The target is a bacterial Thoeris anti-defense 2-like domain-containing protein, or possibly one domain of it. Its site spans a helix, nonpolar side chains on nearby strands, and a tyrosine-rich loop.

Target sequence: MNFGEALECLKAGKRVSRTGWNGKNQFIFLIKGTDLQGTLGYGYGEYLGEPTIVDVLAIKTTSNQIQIGWIASQTDMLSEDWEVVE

Starting minibinder, 76 residues: QNLLLREKRIIRKLRLVRRDKRRVKREISIYQRKVNSPDGTDDDLITLAMLKEALKILNSIEEELKRRLKAVIAAQ

Backbone model:
């Protein structure tokens, strides 16, 4: 699938990867800002009047690390080898 | 402006953020053990990463509240 289709899958809560990543066990996923707020606790917004946390893309890397704040390269955006994973 | 009321409000907010930090730290410990085990999953890894990010945010909020408390006390 193309990148536009991959983005719709991400918004639906699915994980996506590129076939060209050769089974590196690497995938992109969406973190809902509301889920991160819930992880902070019921007090979020009451401490300092904190703003709403917006949605962000994240990557699970080949080194088994999570990087919050994934940015697609031009190559990623123009690729058509996107696929839904687990 | 009533500086004593501001001081009390800041102290109450510090108690709230510290309570939430204690819960997040306990959950980090749980998920760190899961991730380190043979049965650790990608879901566990994602949960651990979100908990660590939450702790960073809570630490930043606590530091700002401490700064405001120091300023309110100094203004008295």
């Amino acid at each position: 699938m193309n990148f536009g289709e991959a983005l719709e899958c991400l918004k639906a809560g699915k994980r996506v990867s590129r076939t060209g990543w050769n089974g590196k066990n690497q995938f992109i996923f969406l973190i809902k800002g509301t889920d991160l707020q819930g992880t902070l606790g019921y007090g979020y917004g009451e401490y300092l009047g904190e703003p709403t946390i917006v949605d962000v893309l994240a990557i699970k890397t080949t080194s088994n690390q999570i990087q919050i704040g994934w940015i697609a390269s031009q190559t990623d955006m123009l690729s058509e080898d996107w696929e839904v994973v687990e | 402006q009533n500086l004593l009321l501001r001081e009390k409000r800041i102290i109450r907010k510090l108690r709230l953020v510290r309570r939430d930090k204690r819960r997040v730290k306990r959950e980090i410990s749980i998920y760190q053990r899961k991730v380190n085990s043979p049965d650790g999953t990608d879901d566990d890894l994602i949960t651990l990463a979100m908990l660590k990010e939450a702790l960073k945010i809570l630490n930043s909020i606590e530091e700002e509240l401490k700064r405001r408390l120091k300023a309110v006390i100094a203004a008295q």

All structures and outcomes here are computed predictions, untested by experiment. Each round makes swaps in the best binder so far, called the template. Target residues are always marked as such; all others are the binder's.

## Round 1

Which better describes the p.Lys13Phe, p.Asp42Tyr, p.Arg68Gly variant: a stronger binder than the template, or a weaker one?

Prediction: A weaker one. Tyr42 gains a hydrogen bond to target Asn25 but gives up the salt bridge to target Lys60. Gly68 loses target Leu48, while Phe13 adds contact with target Glu46. The losses may outweigh the gains.

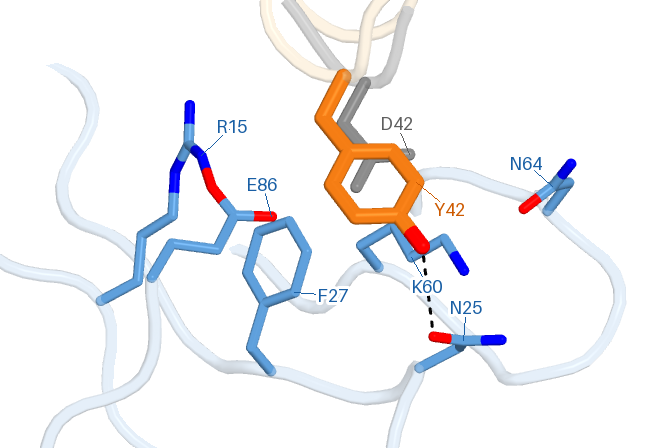
p.Asp42Tyr near target Asn25, Phe27 and Lys60, with the old side chain gray, the new orange and target residues blue. These views use one predicted model apiece and draw its polar contacts as dashes; the text counts only contacts that most of the models share.

## Round 2

Do p.Val17Ala, p.Asp20Gln and p.Ala54Ser weaken or strengthen the grip?

Prediction: They strengthen it. Ser54, on the binder's second helix, still nestles against target Thr39 and Leu40, and its hydroxyl adds a plausibly helpful hydrogen bond to that threonine. On the first helix, Ala17 retains target Tyr47, while Gln20 trades a hydrogen bond to it for contact with target Gly41. All three swaps enter the template.

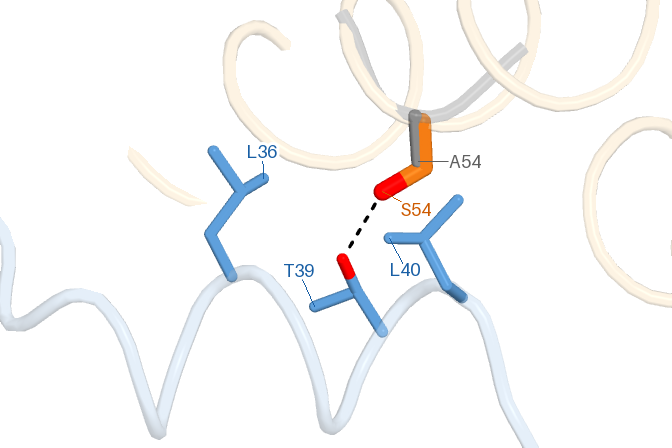
p.Ala54Ser beside target Leu36, Thr39 and Leu40.

## Round 3

What are p.Ile46Leu, p.Ile57Ser and p.Ile61Tyr likely to do to binding?

Prediction: Diminish it greatly. The variant cannot be placed reliably. In the template, Ile46 meets target Phe27 and Phe29, Ile57 meets target Leu40, and Ile61 meets the target's loop, so the swaps may disrupt a fitted nonpolar stripe.

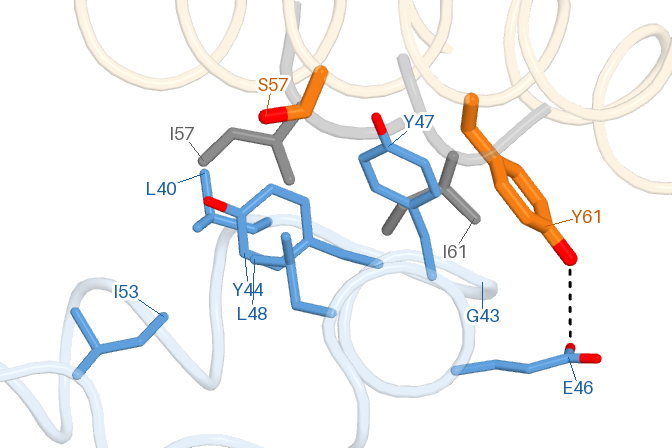
p.Ile61Tyr and p.Ile57Ser with target Leu40, Tyr44, Tyr47 and Leu48.

## Round 4

Is the p.Leu16Phe, p.Arg23Gln, p.Val24Tyr variant a stronger binder or a weaker one?

Prediction: A far weaker one. Position 16 shifts from target Tyr42 and Tyr47 to target Gly41, and Gln23 drops arginine's hydrogen bonds to the backbone of target Thr39 and Leu40. New hydrogen bonds from Tyr24 to target Thr39 apparently cannot compensate.

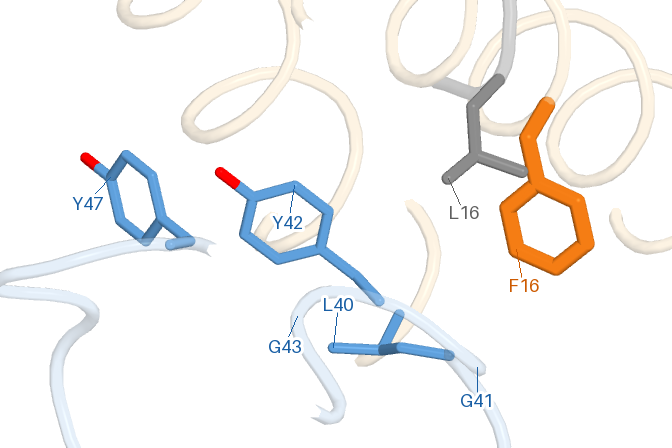
p.Leu16Phe near target Gly41, Tyr42 and Tyr47.

## Round 5

Do p.Lys13Met, p.Leu45Val and p.Met50His loosen or tighten the hold?

Prediction: They loosen it sharply. No dependable complex emerges. Methionine cannot replace Lys13's side-chain hydrogen bonds to the target loop's backbone, valine shortens the reach toward target Ile66, and polar histidine may suit target Ile31 and Leu36 poorly.

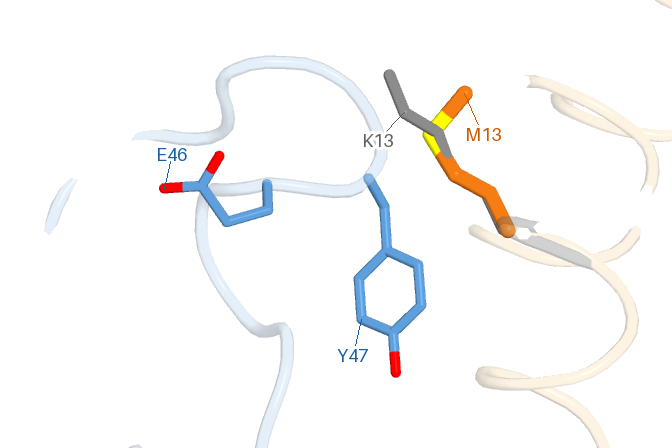
p.Lys13Met, overlaid on the template's pose, near target Glu46 and Tyr47.

## Round 6

How is binding likely to respond to p.Lys13Ala, p.Arg23Glu and p.Asp42Leu?

Prediction: It falls steeply. Positions 13 and 23 stop donating hydrogen bonds to the target backbone, and Leu42 touches target Lys60 without pairing with its charge. Any of these polar losses could contribute.

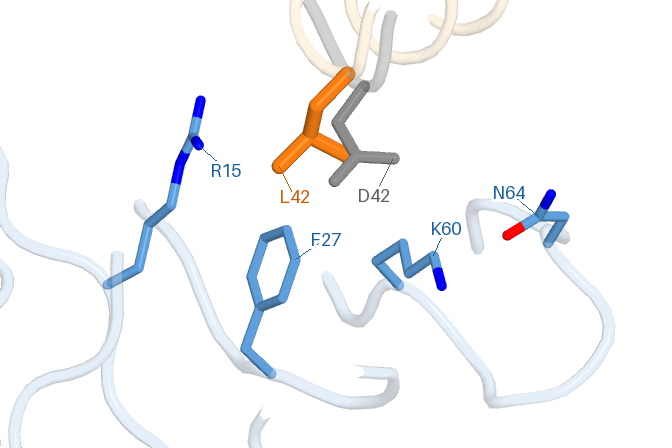
p.Asp42Leu among target Arg15, Phe27 and Lys60.

## Round 7

Do p.Leu16Phe, p.Met50His and p.Lys70Ala make a stronger binder or a weaker one?

Prediction: A much weaker one. Its placement is uncertain. Lys70 has no lasting target contact, so suspicion falls on replacing Leu16, against target Tyr42 and Tyr47, or Met50, against target Ile31 and the target's helix.

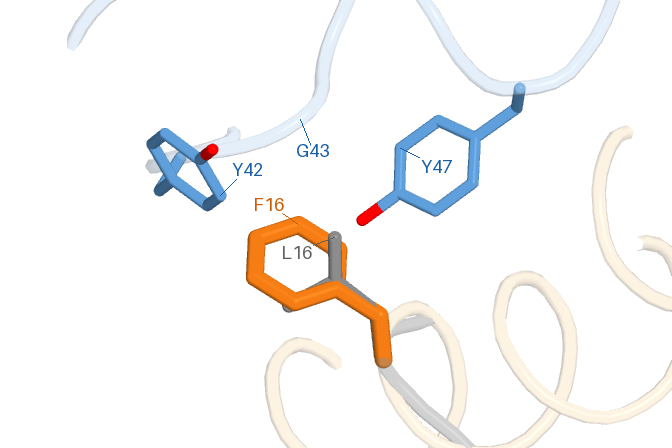
p.Leu16Phe, superimposed on the template's pose, beside target Tyr42 and Tyr47.

## Round 8

Is the grip weakened or strengthened by p.Leu58Phe, p.Ile61Glu and p.Arg68Leu?

Prediction: Greatly weakened. Ile61 lies against target Tyr44, Tyr47 and Leu48, whereas Glu61 only grazes the first; a charge probably suits this greasy patch poorly. Phe58 also loses target Tyr47, and Leu68 loses target Leu48.

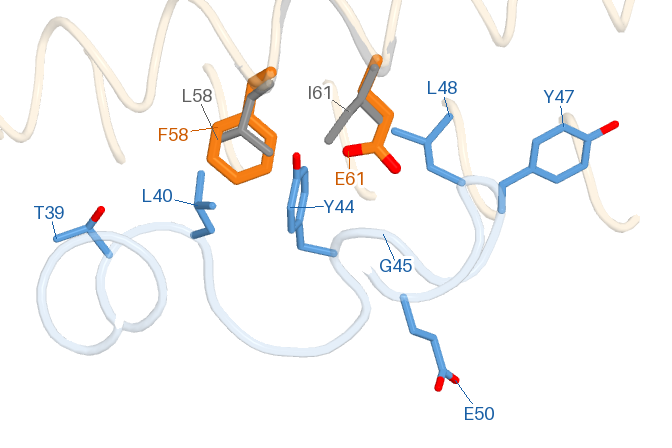
p.Ile61Glu and p.Leu58Phe with target Leu40, Tyr44, Tyr47 and Leu48.

## Round 9

What is p.Ser54Asp likely to do to binding?

Prediction: Diminish it severely. Asp54 touches target Leu36 instead of target Thr39 and Leu40, forfeiting serine's hydrogen bond. Lys13, Ala17 and Arg23 lose contacts too, suggesting that a larger, charged group here unsettles both binder helices.

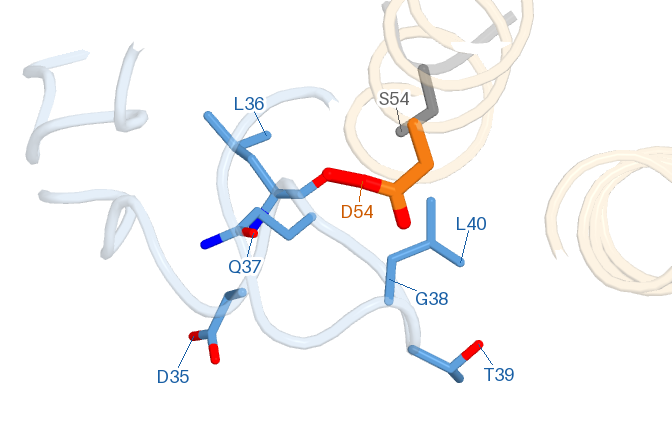
p.Ser54Asp beside target Leu36, Thr39 and Leu40.

## Round 10

Which describes the p.Leu16Arg variant: a stronger binder than the template, or a weaker one?

Prediction: A stronger one. Arg16 keeps leucine's contacts with target Tyr42 and Tyr47 and adds a salt bridge to target Glu46. Its long stem seems to do leucine's job while its tip pairs with the acid. The swap joins the template.

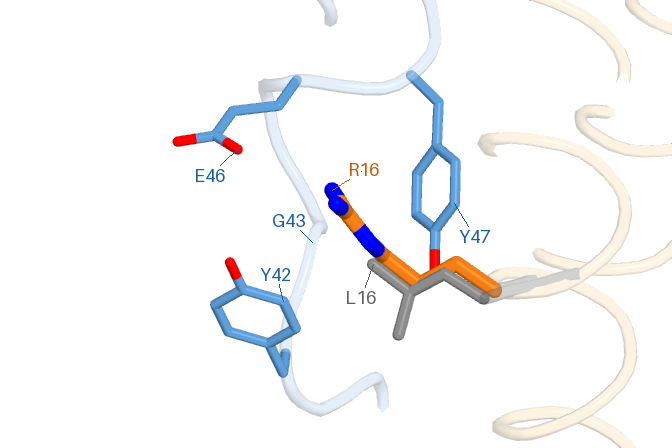
p.Leu16Arg with target Tyr42, Glu46 and Tyr47.

## Round 11

Do p.Leu45Phe, p.Glu53Arg and p.Ser54Ile weaken or strengthen the hold?

Prediction: They weaken it drastically. The new contacts cannot be read with confidence. Isoleucine removes the hydroxyl that bonds to target Thr39, and the bulkier Phe45 and Arg53 may crowd target Ile66 and Ile68.

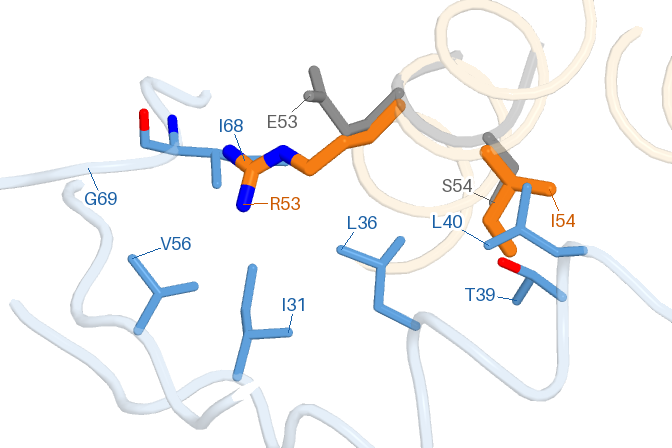
p.Ser54Ile and p.Glu53Arg, overlaid on the template's pose, near target Leu36, Thr39 and Ile68.

## Round 12

What effect is p.Met50Val likely to have on binding?

Prediction: A large loss. Met50 rests against target Ile31 and Leu36, which the short, branched valine hardly reaches. Arg23's hydrogen bonds to the target backbone also vanish, so methionine's reach may help seat the binder.

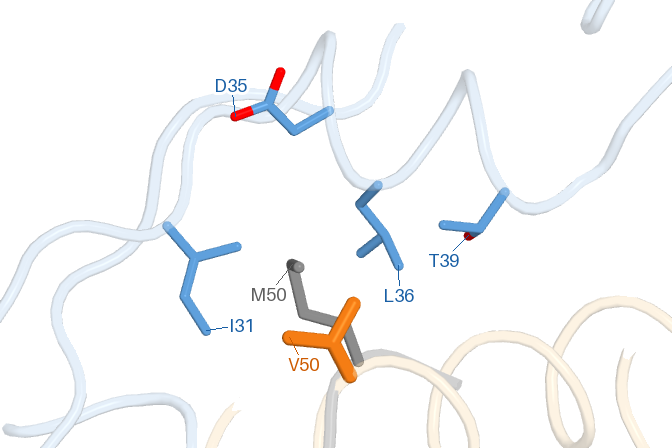
p.Met50Val near target Ile31, Leu36 and Thr39.

## Round 13

Is the binder stronger or weaker with p.Arg9Glu, p.Leu51Tyr and p.Glu53His?

Prediction: Stronger. The swapped positions keep their partners: target Thr39 for Tyr51, target Leu36 and Ile68 for His53, and no steady one for Glu9. Met50 picks up target Asp35 and Thr39, but the contacts do not reveal which swap helps. All three pass into the template.

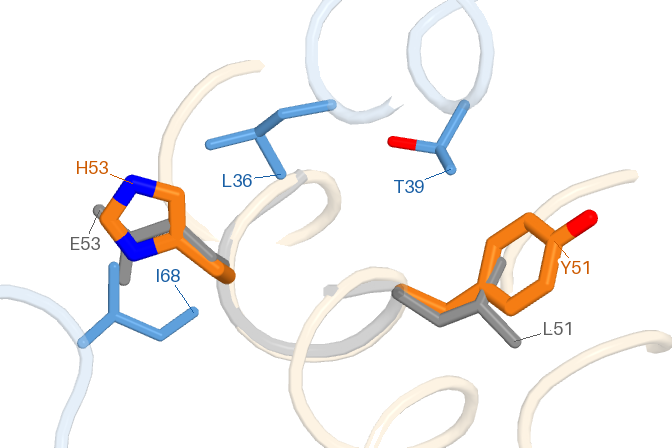
p.Glu53His and p.Leu51Tyr with target Leu36, Thr39 and Ile68.

## Round 14

Do p.Ala17Met, p.Asp42Gln and p.Asp43Glu loosen or tighten the grip?

Prediction: They loosen it greatly. Glu43 preserves the salt bridge to target Arg15, and Gln42 hydrogen-bonds to that arginine but loses the bridge to target Lys60. Met17 stays on target Tyr47 while neighboring contacts rearrange. Either disturbance could be costly.

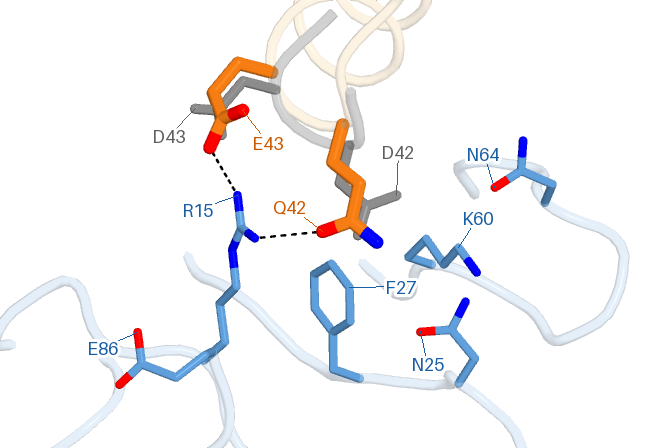
p.Asp42Gln and p.Asp43Glu near target Arg15, Phe27 and Lys60.

## Round 15

What are p.Arg16Phe, p.Met50Phe and p.Lys56Arg likely to do to binding?

Prediction: Reduce it sharply. Phe16 loses target Tyr42 and the salt bridge to target Glu46, a plausible cost. Phe50 keeps methionine's partners, though its rigid ring may fit differently. Position 56 remains without steady target contact.

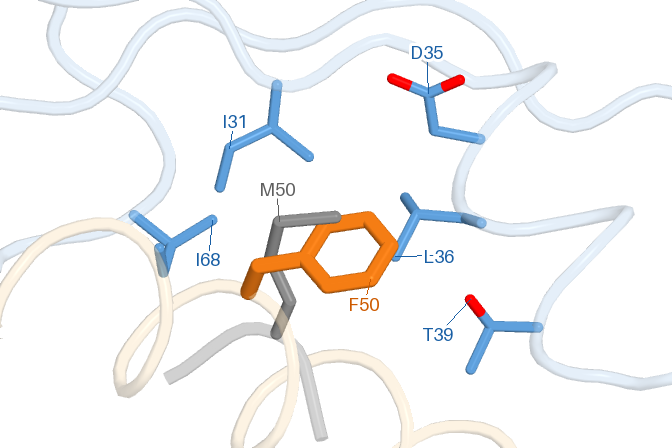
p.Met50Phe among target Ile31, Asp35, Leu36 and Thr39.

## Round 16

Do p.Gln20Val, p.Asp43Asn and p.Leu45Asp give a stronger binder or a weaker one?

Prediction: A far weaker one. No trustworthy arrangement is found. Asn43 lacks the charge that pairs with target Arg15, Asp45 would bring a charge beside nonpolar target Ile66, and Val20 may fall short of target Gly41.

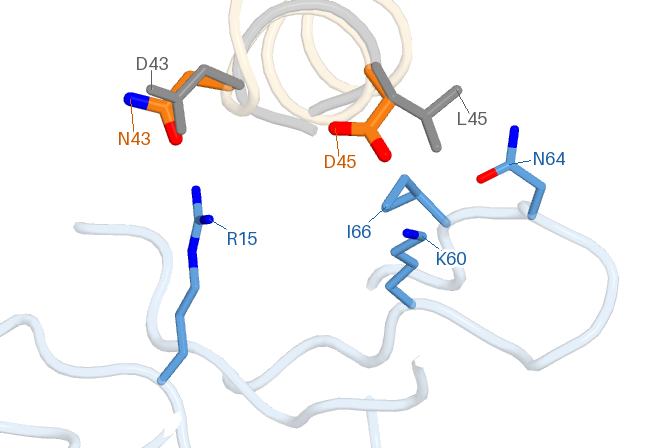
p.Asp43Asn and p.Leu45Asp, superimposed on the template's pose, with target Arg15, Lys60 and Ile66.

## Round 17

Is the hold weakened or strengthened by p.Gln20Tyr, p.Ser54Trp and p.Ile61Tyr?

Prediction: Severely weakened. Tyr20 and Trp54 form new hydrogen bonds to the target backbone, yet Tyr61 loses isoleucine's packing against the loop, and Lys13 and Ala17 no longer rest on target Tyr47. The large rings may push the binder out of register.

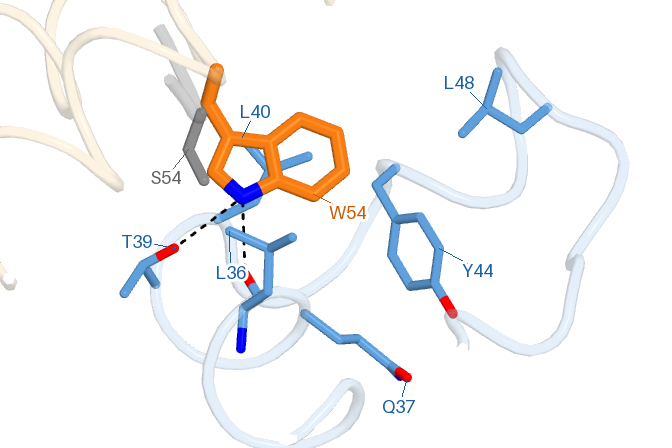
p.Ser54Trp beside target Leu36, Thr39, Leu40 and Tyr44.

## Round 18

How is binding likely to change with p.Gln20Val, p.Ile46Phe and p.His53Leu?

Prediction: It drops steeply. The complex is too uncertain to show why. Phe46 might crowd target Phe27, Phe29 and Ile66, where isoleucine fits, but the other swaps also alter side chains facing target Gly41, Leu36 and Ile68.

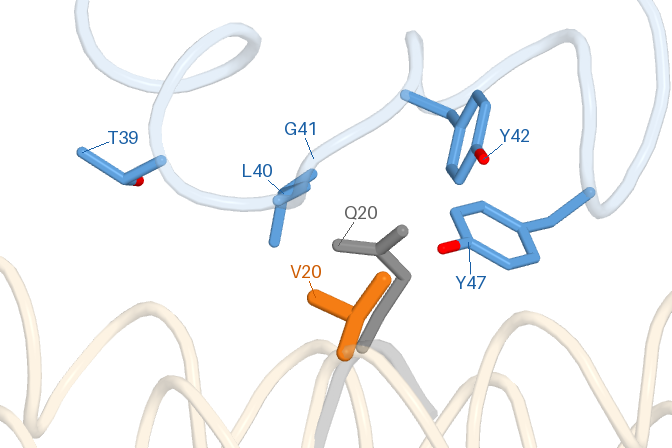
p.Gln20Val near target Leu40, Gly41 and Tyr47.

## What the target wants

The best design is the round 13 template, predicted to bind far better than the start. It carries p.Arg9Glu, p.Leu16Arg, p.Val17Ala, p.Asp20Gln, p.Leu51Tyr, p.Glu53His and p.Ala54Ser.

Final sequence: QNLLLREKEIIRKLRRARRQKRRVKREISIYQRKVNSPDGTDDDLITLAMYKHSLKILNSIEEELKRRLKAVIAAQ

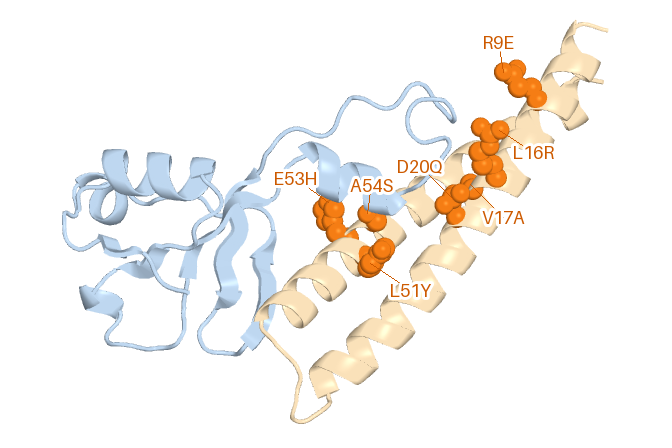
The final complex, target pale blue and binder pale orange, with side chains that differ from the start as orange spheres.

The predictions favor a nonpolar stripe along the binder's second helix: Leu45 and Ile46 on the target's strands, long, flexible Met50 against target Ile31 and Leu36, Ile57 and Leu58 on target Leu40, and Ile61 on the loop. Within it, position 54 does best small and uncharged, with serine bonding to target Thr39.

Around the stripe, they favor complementary polar groups: Arg16 for target Glu46, Asp42 for target Lys60, Asp43 for target Arg15, and Lys13 and Arg23 donating hydrogen bonds to the target backbone.

Single swaps support arginine at 16 and argue against valine at 50 and aspartate at 54. Grouped swaps warn, less directly, against aromatic rings at 16, 50 and 61, bulk at 54, acids at 45 and 61, and removing the surrounding charges.